Side-chain changes in an antibody Fv directed at a HicB family antitoxin

The target is a type II toxin-antitoxin system HicB family antitoxin from the Terrabacteria group.

Target sequence, possibly a single domain: MSNYRYTIILHPDQEEGGYTVTVPALPGCITQGDTMDEAIAMAKDAIRLHIESLIAEGQPVPQEDEPPQAITIDVAA

Starting Fv, with chains H: (heavy) and L: (light) each numbered sequentially: VH: EVQLVQSGAEVKKPGSSVKVSCKASGGRISKFLISWVRQAPGQGLEWMGVIVSRIGIINYAQKFQGRVTITADESTSTAYMELSSLRSEDTAVYYCARLRLGRSGLSYFDYWGQGTLVTVSS VL: NFMLTQPHSVSESPGKTVTISCTRSSGKAPLRDAQWYQQRPGSAPTTVIYDNSKRPSGVPDRFSGSIDSSSNSASLTISGLKTEDEADYYCQSIDIVKGQVVFGGGTKLTVL

The two are predicted to dock like this:
């Protein structure tokens, strides 16, 4: 069983709730969910389909050698 | 219920540009992927591109890359498509449509605008 | 090059059943999703099938969809054909690797 690890980014909708999910290593892999748990589940399903399609087309599956990091900084202006 | 209402028909000269608007009502555009699809007279449907308006991600059809610009204004719930360097073969009805994401990332259109006829003639 | 091929036209009598095919004619990945749209003359398309076989609210159950992986194709089936079903029908799928929406060429359904 191959196991793949990808960073996902959850983009919240503060007014309606829920999330749009993007996958930096897989451009074009976009999905959504109404809760964080649903968004993660949808992302897993979307990533699996994307990998299967890459393999079927004979293309390499991108790997995240070093996961991106997100940090919050303060800037005085 | 969501409705997509488009701007009116336009007549353009070759070499000019056209900008078509698509206003969403009855819902919030922030969860929408607004897509543009055109149909030349007597021809089939041709996808032009999509915007994920909340996060500003845009994906254009390869055929239109460099000539099409898709934008959105969340404050007015309006998407726009601008096509430049118009030619006579760009004469078509231009539709906006909401593209949905499914559980596994699969997508379909669930609401369509009424269409905007753009005629390019000299 | 992801392409979807449909017959140009099909015809059948009222009360009968018609099947419209949609075949992925290029690329190596199997066809995994199919959506179907009905377009009457002068009107915008409307969705009749999504996620291979699901019907939106308001679409009669005589419309059905399927996918056949062995033939790399999808089918729209309309049973109990009515004259109001006379329209153009488009299949649609996603080229996931290229992130492109792909439509079939369309099929004109004539109901005699």
């Amino acid at each position: 069983m191959s196991n793949y690890r990808y960073t996902i980014i959850l983009h919240p909708d503060q007014e309606e709730g829920g999330y749009t999910v993007t996958v930096p290593a897989l451009p074009g892999c976009i999905t959504q969910g109404d809760t964080m748990d649903e968004a993660i589940a949808m992302a897993k399903d979307a990533i699996r389909l994307h990998i299967e399609s890459l393999i079927a087309e004979g293309q390499p599956v991108p790997q995240e050698d070093e996961p991106p990091q997100a940090i919050t900084i303060d800037v005085a202006a | 219920e969501v409705q997509l209402v488009q701007s009116g028909a336009e007549v353009k000269k070759p070499g000019s540009s056209v900008k078509v608007s698509c206003k969403a009502s009855g819902g919030r555009i922030s969860k929408f992927l607004i897509s543009w699809v055109r149909q030349a007279p007597g021809q089939g449907l041709e996808w032009m591109g999509v915007i994920v308006s909340r996060i500003g991600i845009i994906n254009y059809a390869q055929k239109f890359q460099g000539r099409v610009t898709i934008t959105a204004d969340e404050s007015t719930s309006t998407a726009y498509m601008e096509l430049s360097s118009l030619r006579s073969e760009d004469t078509a009805v231009y539709y906006c449509a909401r593209l949905r994401l499914g559980r596994s990332g699969l997508s379909y259109f669930d609401y369509w605008g009424q269409g905007t006829l753009v005629t390019v003639s000299s | 090059n992801f392409m979807l091929t449909q017959p140009h036209s099909v015809s059948e009598s009222p009360g009968k059943t018609v099947t419209i095919s949609c075949t992925r004619s290029s690329g190596k990945a199997p066809l995994r999703d199919a959506q179907w749209y009905q377009q009457r003359p002068g009107s915008a398309p409307t969705t009749v099938i999504y996620d291979n076989s699901k019907r939106p609210s308001g679409v009669p159950d005589r419309f059905s969809g399927s996918i056949d992986s062995s033939s790399n194709s999808a089918s729209l089936t309309i049973s109990g054909l009515k004259t109001e079903d006379e329209a153009d029908y488009y299949c649609q799928s996603i080229d996931i690797v290229k992130g492109q929406v792909v439509f079939g060429g369309g099929t004109k359904l004539t109901v005699l």

All structures and binding effects described here are model predictions, and experiments might show something different.

Round 1. H:R54→H + H:R103→W leaves computed binding about level with the starting design, which remains the incumbent. In CDR-H2, H:R54 hydrogen-bonds to the backbone of target P12 and lies against target D13, whereas the histidine bonds to and rests on target T20. In CDR-H3, the tryptophan exchanges a salt bridge to target D45 for nonpolar contact with target M42. The light chain also loses part of its hold on target E57. Gains and losses may cancel, but the changes cannot be judged separately.

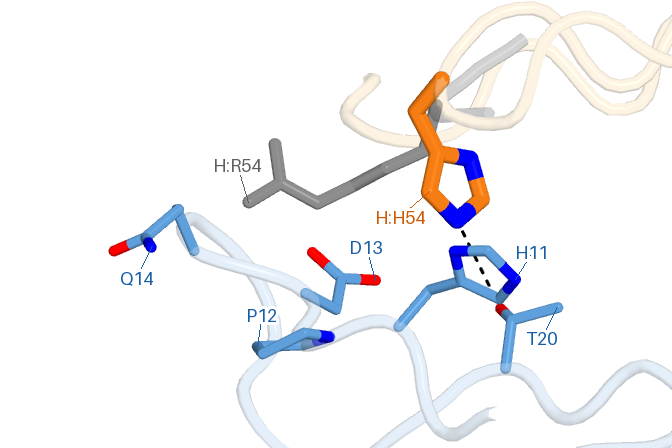
H:R54→H, with the old side chain in gray, the new one in orange, and target residues including P12, D13 and T20 in blue. Throughout, dashed lines are the polar contacts of just the one model drawn; the text follows the consensus of the predictions, so the two can differ.

Round 2. With H:K31→S + H:S104→A, computed binding goes up, and this variant becomes the incumbent. In CDR-H1, the serine replaces the lysine's hydrogen bond to the backbone of target G17 with one to target D13, while staying against target E16. In CDR-H3, alanine meets target D45 just as serine did. Elsewhere, L:R32 gains a hydrogen bond to target S53, and H:R28 loses its packing and salt bridge with target E16. A short hydroxyl side chain is a natural partner for aspartate, although neither change can be credited alone.

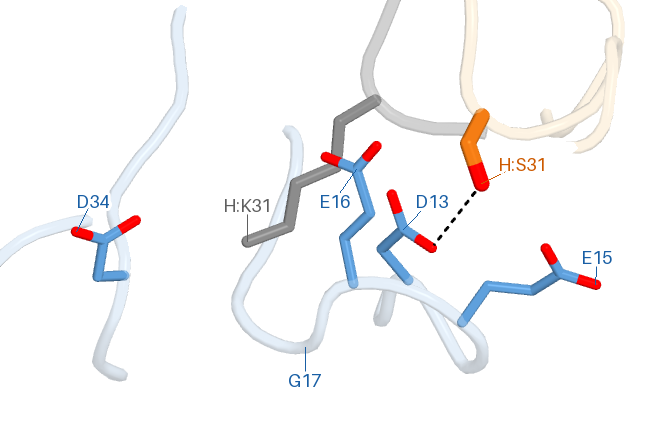
H:K31→S beside target D13, E16 and G17.

Round 3. H:I57→V makes no appreciable difference to computed binding and is not kept. The CDR-H2 isoleucine reaches I30 on a target strand, while valine, one carbon smaller, has no lasting contact with the target. This hydrophobic contact therefore appears to contribute little.

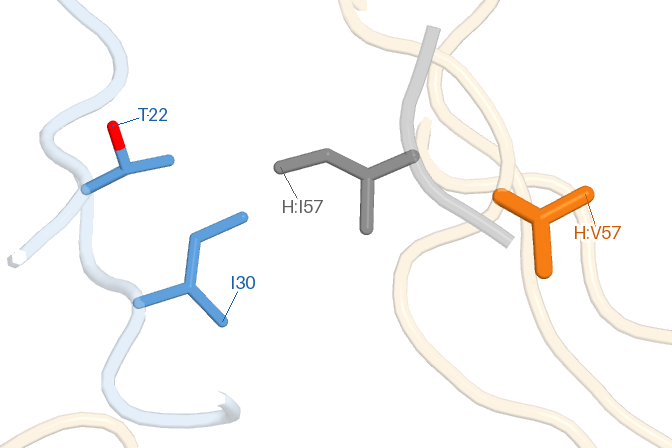
H:I57→V with target T22 and I30.

Round 4. Computed binding holds steady under H:I57→M + L:G27→R, so the incumbent stands. Methionine takes over the isoleucine's contact with target I30, one nonpolar side chain standing in for another. In CDR-L1, neither glycine nor arginine engages the target consistently, so the added charge seems to find no partner.

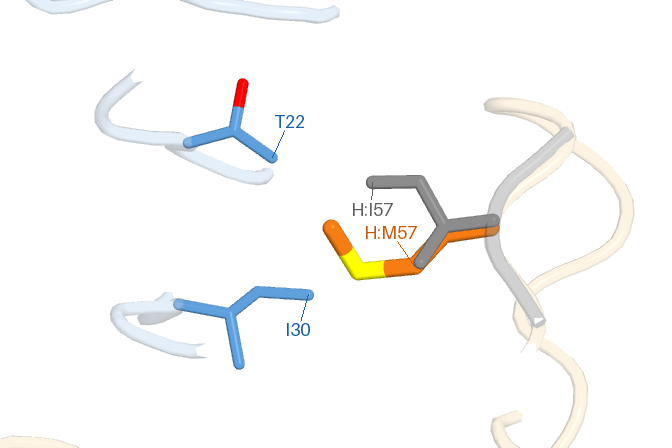
H:I57→M near target T22 and I30.

Round 5. L:A29→R sends computed binding down and is discarded. The CDR-L1 alanine only grazes A56 and E57 on the target's helix. Arginine settles against target A56, but L:R24 loses its salt bridge to target E57, and L:R32 loses both its packing with target L49 and its hydrogen bond to target S53. The likely explanation is that a long side chain here unsettles the rest of the loop.

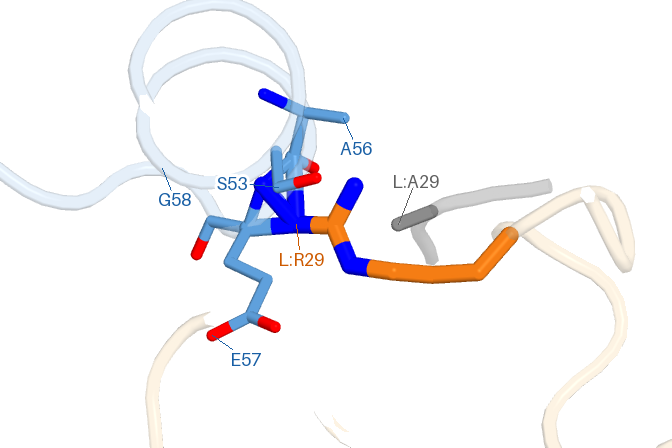
L:A29→R alongside target S53, A56 and E57.

Round 6. After H:A104→W, computed binding is essentially unchanged, and the alanine stays. The contact at this position moves from target D45 to the helical target residue L49, and H:I57 picks up target T22. An indole ring suits a leucine neighbor, yet the extra bulk seems merely to be tolerated.

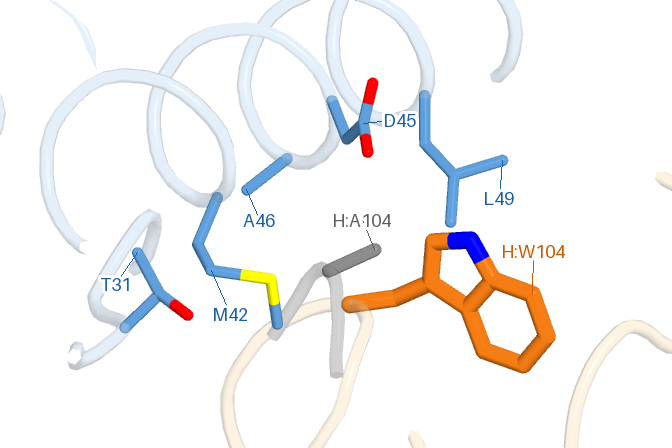
H:A104→W with target M42, D45, A46 and L49.

Round 7. L:R32→A + L:V97→I takes computed binding up, and both changes pass into the incumbent. The alanine gives up all of the arginine's contacts: packing with target L49, a salt bridge to target E52 and a hydrogen bond to target S53. In CDR-L3, isoleucine keeps the valine's contacts with target S53, L54 and E57 and extends to target Q59. Meanwhile H:I57 parts from target I30, and H:A104 from target D45. Fuller coverage of the helix end may outweigh these losses, or the flexible arginine may have been costly to hold in place; the paired changes leave this open.

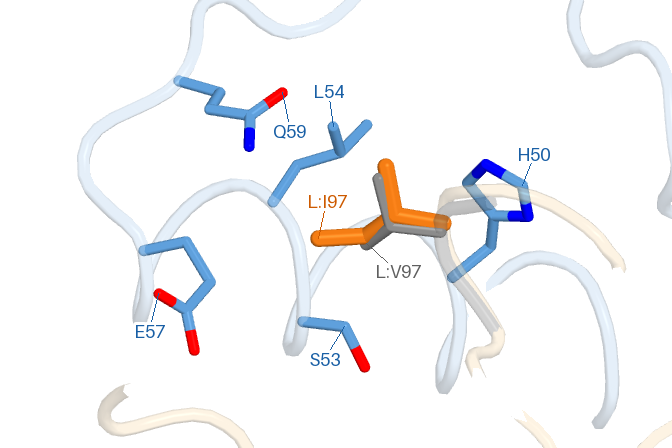
L:V97→I among target S53, L54, E57 and Q59.

Round 8. Computed binding goes down with H:R54→N, and the incumbent keeps its arginine. That residue hydrogen-bonds to target T20 and to the backbone of target H11 and P12, and it lies along target D13, with which it forms a salt bridge. Asparagine merely brushes target T20. Being short and neutral, it probably lacks both the reach and the charge to sustain this network on the target's strands.

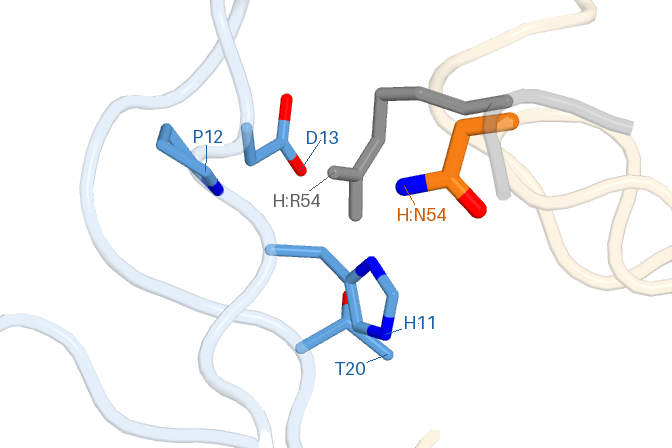
H:R54→N with target H11, P12, D13 and T20.

Round 9. For H:R54→I + L:A29→S, computed binding goes down, and the pair is set aside. Isoleucine rests on target D13 and T20, but its side chain can form none of the arginine's polar bonds. The serine preserves the alanine's packing with target S53 and E57 and its backbone hydrogen bond to the latter, and adds hydrogen bonds to target E57 and the backbone of target S53. In view of round 8, losing the arginine is the more plausible cause.

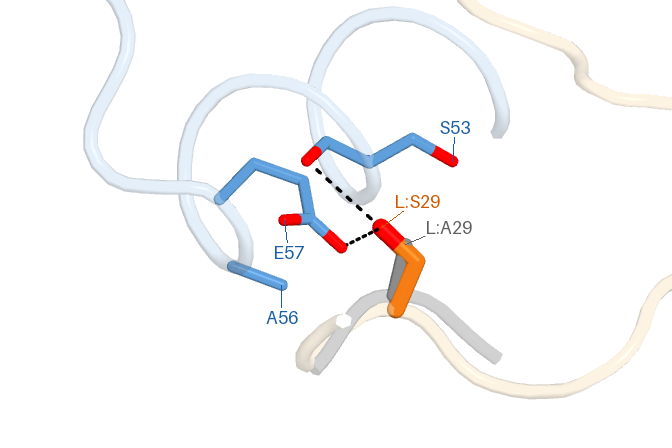
L:A29→S next to target S53, A56 and E57.

Round 10. L:G99→H leaves computed binding much as it was and is not carried forward. The CDR-L3 glycine hardly reaches target G28. Histidine hydrogen-bonds to the backbone of target P27 and G28 and sits against target G28, C29 and H50, while L:I96 gains a backbone hydrogen bond to target H50. The contacts do not explain why this richer interface brings no benefit.

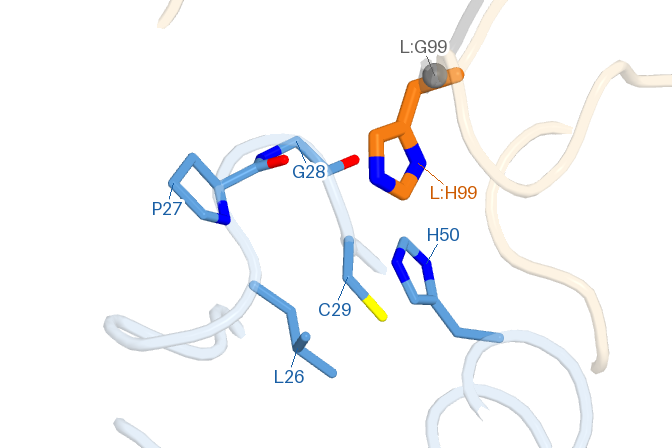
L:G99→H with target P27, G28, C29 and H50.

Round 11. H:S31→N + H:R54→Q brings computed binding down, so the incumbent is retained. The asparagine loses the serine's hydrogen bond to target D13 and its packing with target E16, and only skims target D13 and E15. Of the arginine's network, glutamine keeps just the bond to the backbone of target P12. Both changes loosen contact with target D13, which suggests that this aspartate matters, though their shares in the decline are unknown.

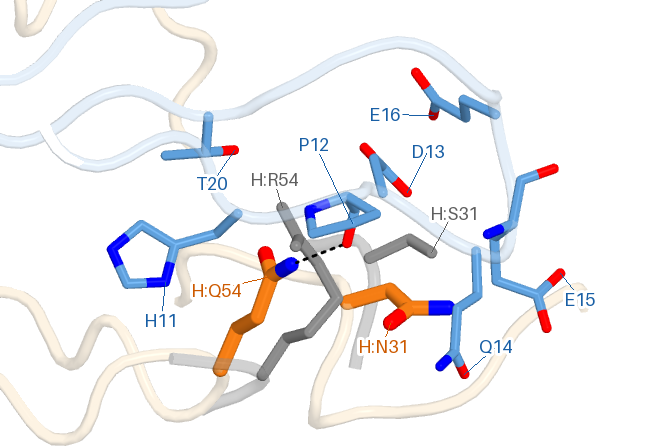
H:S31→N + H:R54→Q with target P12, D13, E16 and T20.

Round 12. Under H:G102→I + L:A29→K, computed binding goes down sharply, and neither change is kept. The CDR-H3 glycine lies at the edge of contact with target T31 and M42, and isoleucine manages only a glancing touch on target T31. The lysine stays against target S53 but loses the alanine's packing and backbone hydrogen bond with target E57, and L:K28 loses its own backbone bond to that residue. Renewed contacts of H:I57 with target I30 and H:A104 with target D45 do not compensate. The lysine may disturb CDR-L1 as arginine seemed to in round 5, and a branched residue in place of glycine may also strain CDR-H3.

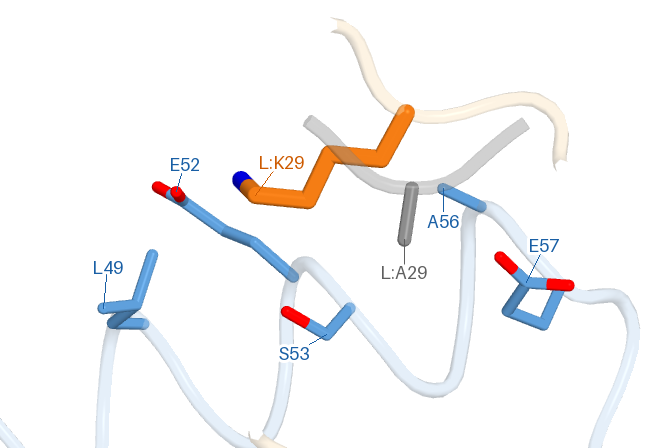
L:A29→K beside target S53, A56 and E57.

Round 13. Computed binding goes up with H:V52→L, which joins the incumbent. The CDR-H2 valine has no stable contact with the target, whereas the longer leucine just reaches target T20 and I30, and H:I57 returns to target I30. Because the H:I57 contact mattered little in round 3, the gain may reflect a closer overall fit of the loop against the strands.

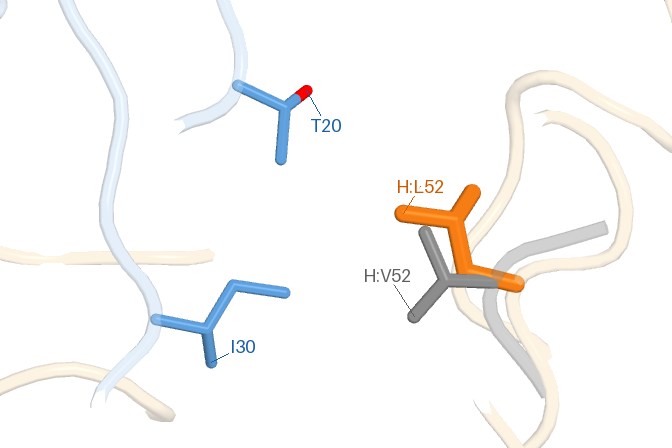
H:V52→L with target T20 and I30.

Round 14. H:G105→D moves computed binding down, and the glycine remains. Both residues make only marginal contact with target I30, and neighboring H:A104 even gains packing with target D45 and A46, so the contacts do not account for the decline. A carboxylate may be poorly suited beside a hydrophobic residue on an acidic target, or CDR-H3 may need the glycine's flexibility.

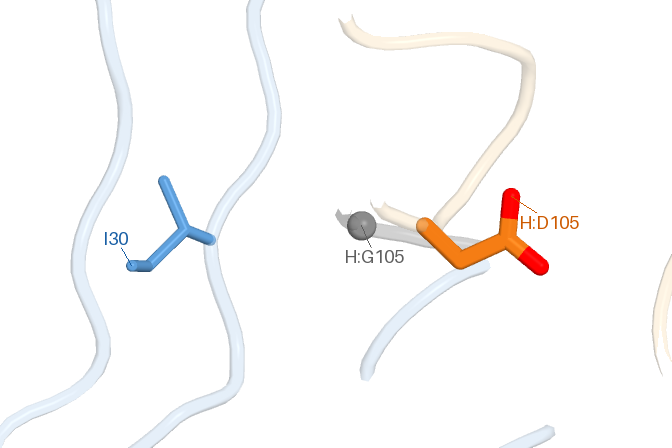
H:G105→D near target I30.

Round 15. With H:G102→K + H:L106→I, computed binding goes down, leaving the incumbent in place. Lysine keeps the backbone hydrogen bond that the glycine now makes to target T31, while isoleucine loses the leucine's faint contact with target I30. Elsewhere, H:R28 and H:S31 gain contact with target E16, and H:L52 with target T20, so the contacts offer little explanation. Together with round 12, the result hints that H:G102 is hard to replace, although it is never changed alone.

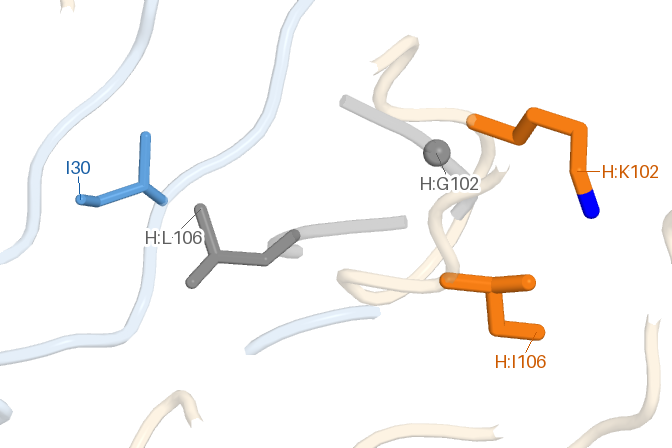
H:G102→K + H:L106→I with target I30.

Round 16. H:R54→L + H:R100→Y yields about the same computed binding, and the incumbent stands. Leucine still lies against target D13 but forfeits the salt bridge and hydrogen bonds. In CDR-H3, tyrosine trades a salt bridge to target E16 for a light touch on target Q32. New packing of H:A104 with target D45 and H:L106 with target L49 may offset these losses, which would mean that the value of H:R54 depends on the rest of the interface.

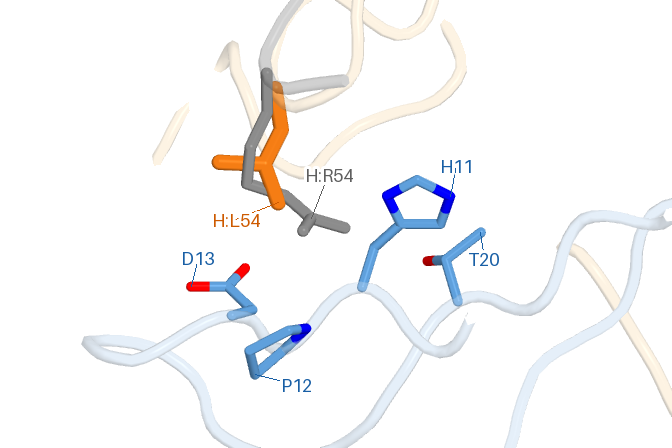
H:R54→L beside target H11, P12, D13 and T20.

The best design overall is the incumbent from round 13, carrying H:K31→S + H:V52→L + H:S104→A + L:R32→A + L:V97→I. Its computed binding is far above that of the start, and its interface is predicted with moderate confidence.

Final Fv: VH: EVQLVQSGAEVKKPGSSVKVSCKASGGRISSFLISWVRQAPGQGLEWMGVILSRIGIINYAQKFQGRVTITADESTSTAYMELSSLRSEDTAVYYCARLRLGRAGLSYFDYWGQGTLVTVSS VL: NFMLTQPHSVSESPGKTVTISCTRSSGKAPLADAQWYQQRPGSAPTTVIYDNSKRPSGVPDRFSGSIDSSSNSASLTISGLKTEDEADYYCQSIDIIKGQVVFGGGTKLTVL

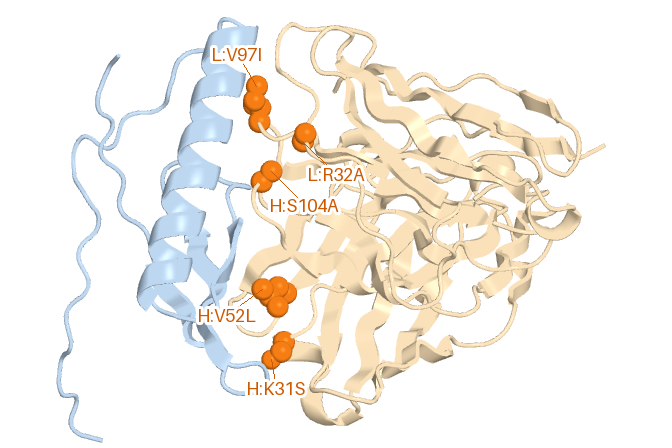
The whole final complex, with the target in pale blue, the binder in pale orange and the side chains that differ from the start as orange spheres.

The predictions favor a binder that meets the target's acidic stretch with positive charges and hydrogen-bond donors: H:R54 and H:S31 at target D13, H:R28 at target E15, and H:R98 and H:R100 at target E16. Along the strands they favor aliphatic side chains, with H:L52, H:I55, H:I57 and H:L101 set over target H11, T20 and I30 to Q32. On the helix, nonpolar L:I96 and L:I97 cover target L49, H50, S53 and L54, while L:R24 and the backbone of L:K28 and the small L:A29 hold target E57.

The predictions disfavor long basic residues in place of L:A29, aspartate in place of H:G105 and, less certainly, large residues in place of H:G102. H:R54 is best retained, since variants without it at most break even, and then only alongside another change. Added bulk at H:A104 or L:G99 is tolerated, but its new contacts bring no predicted gain.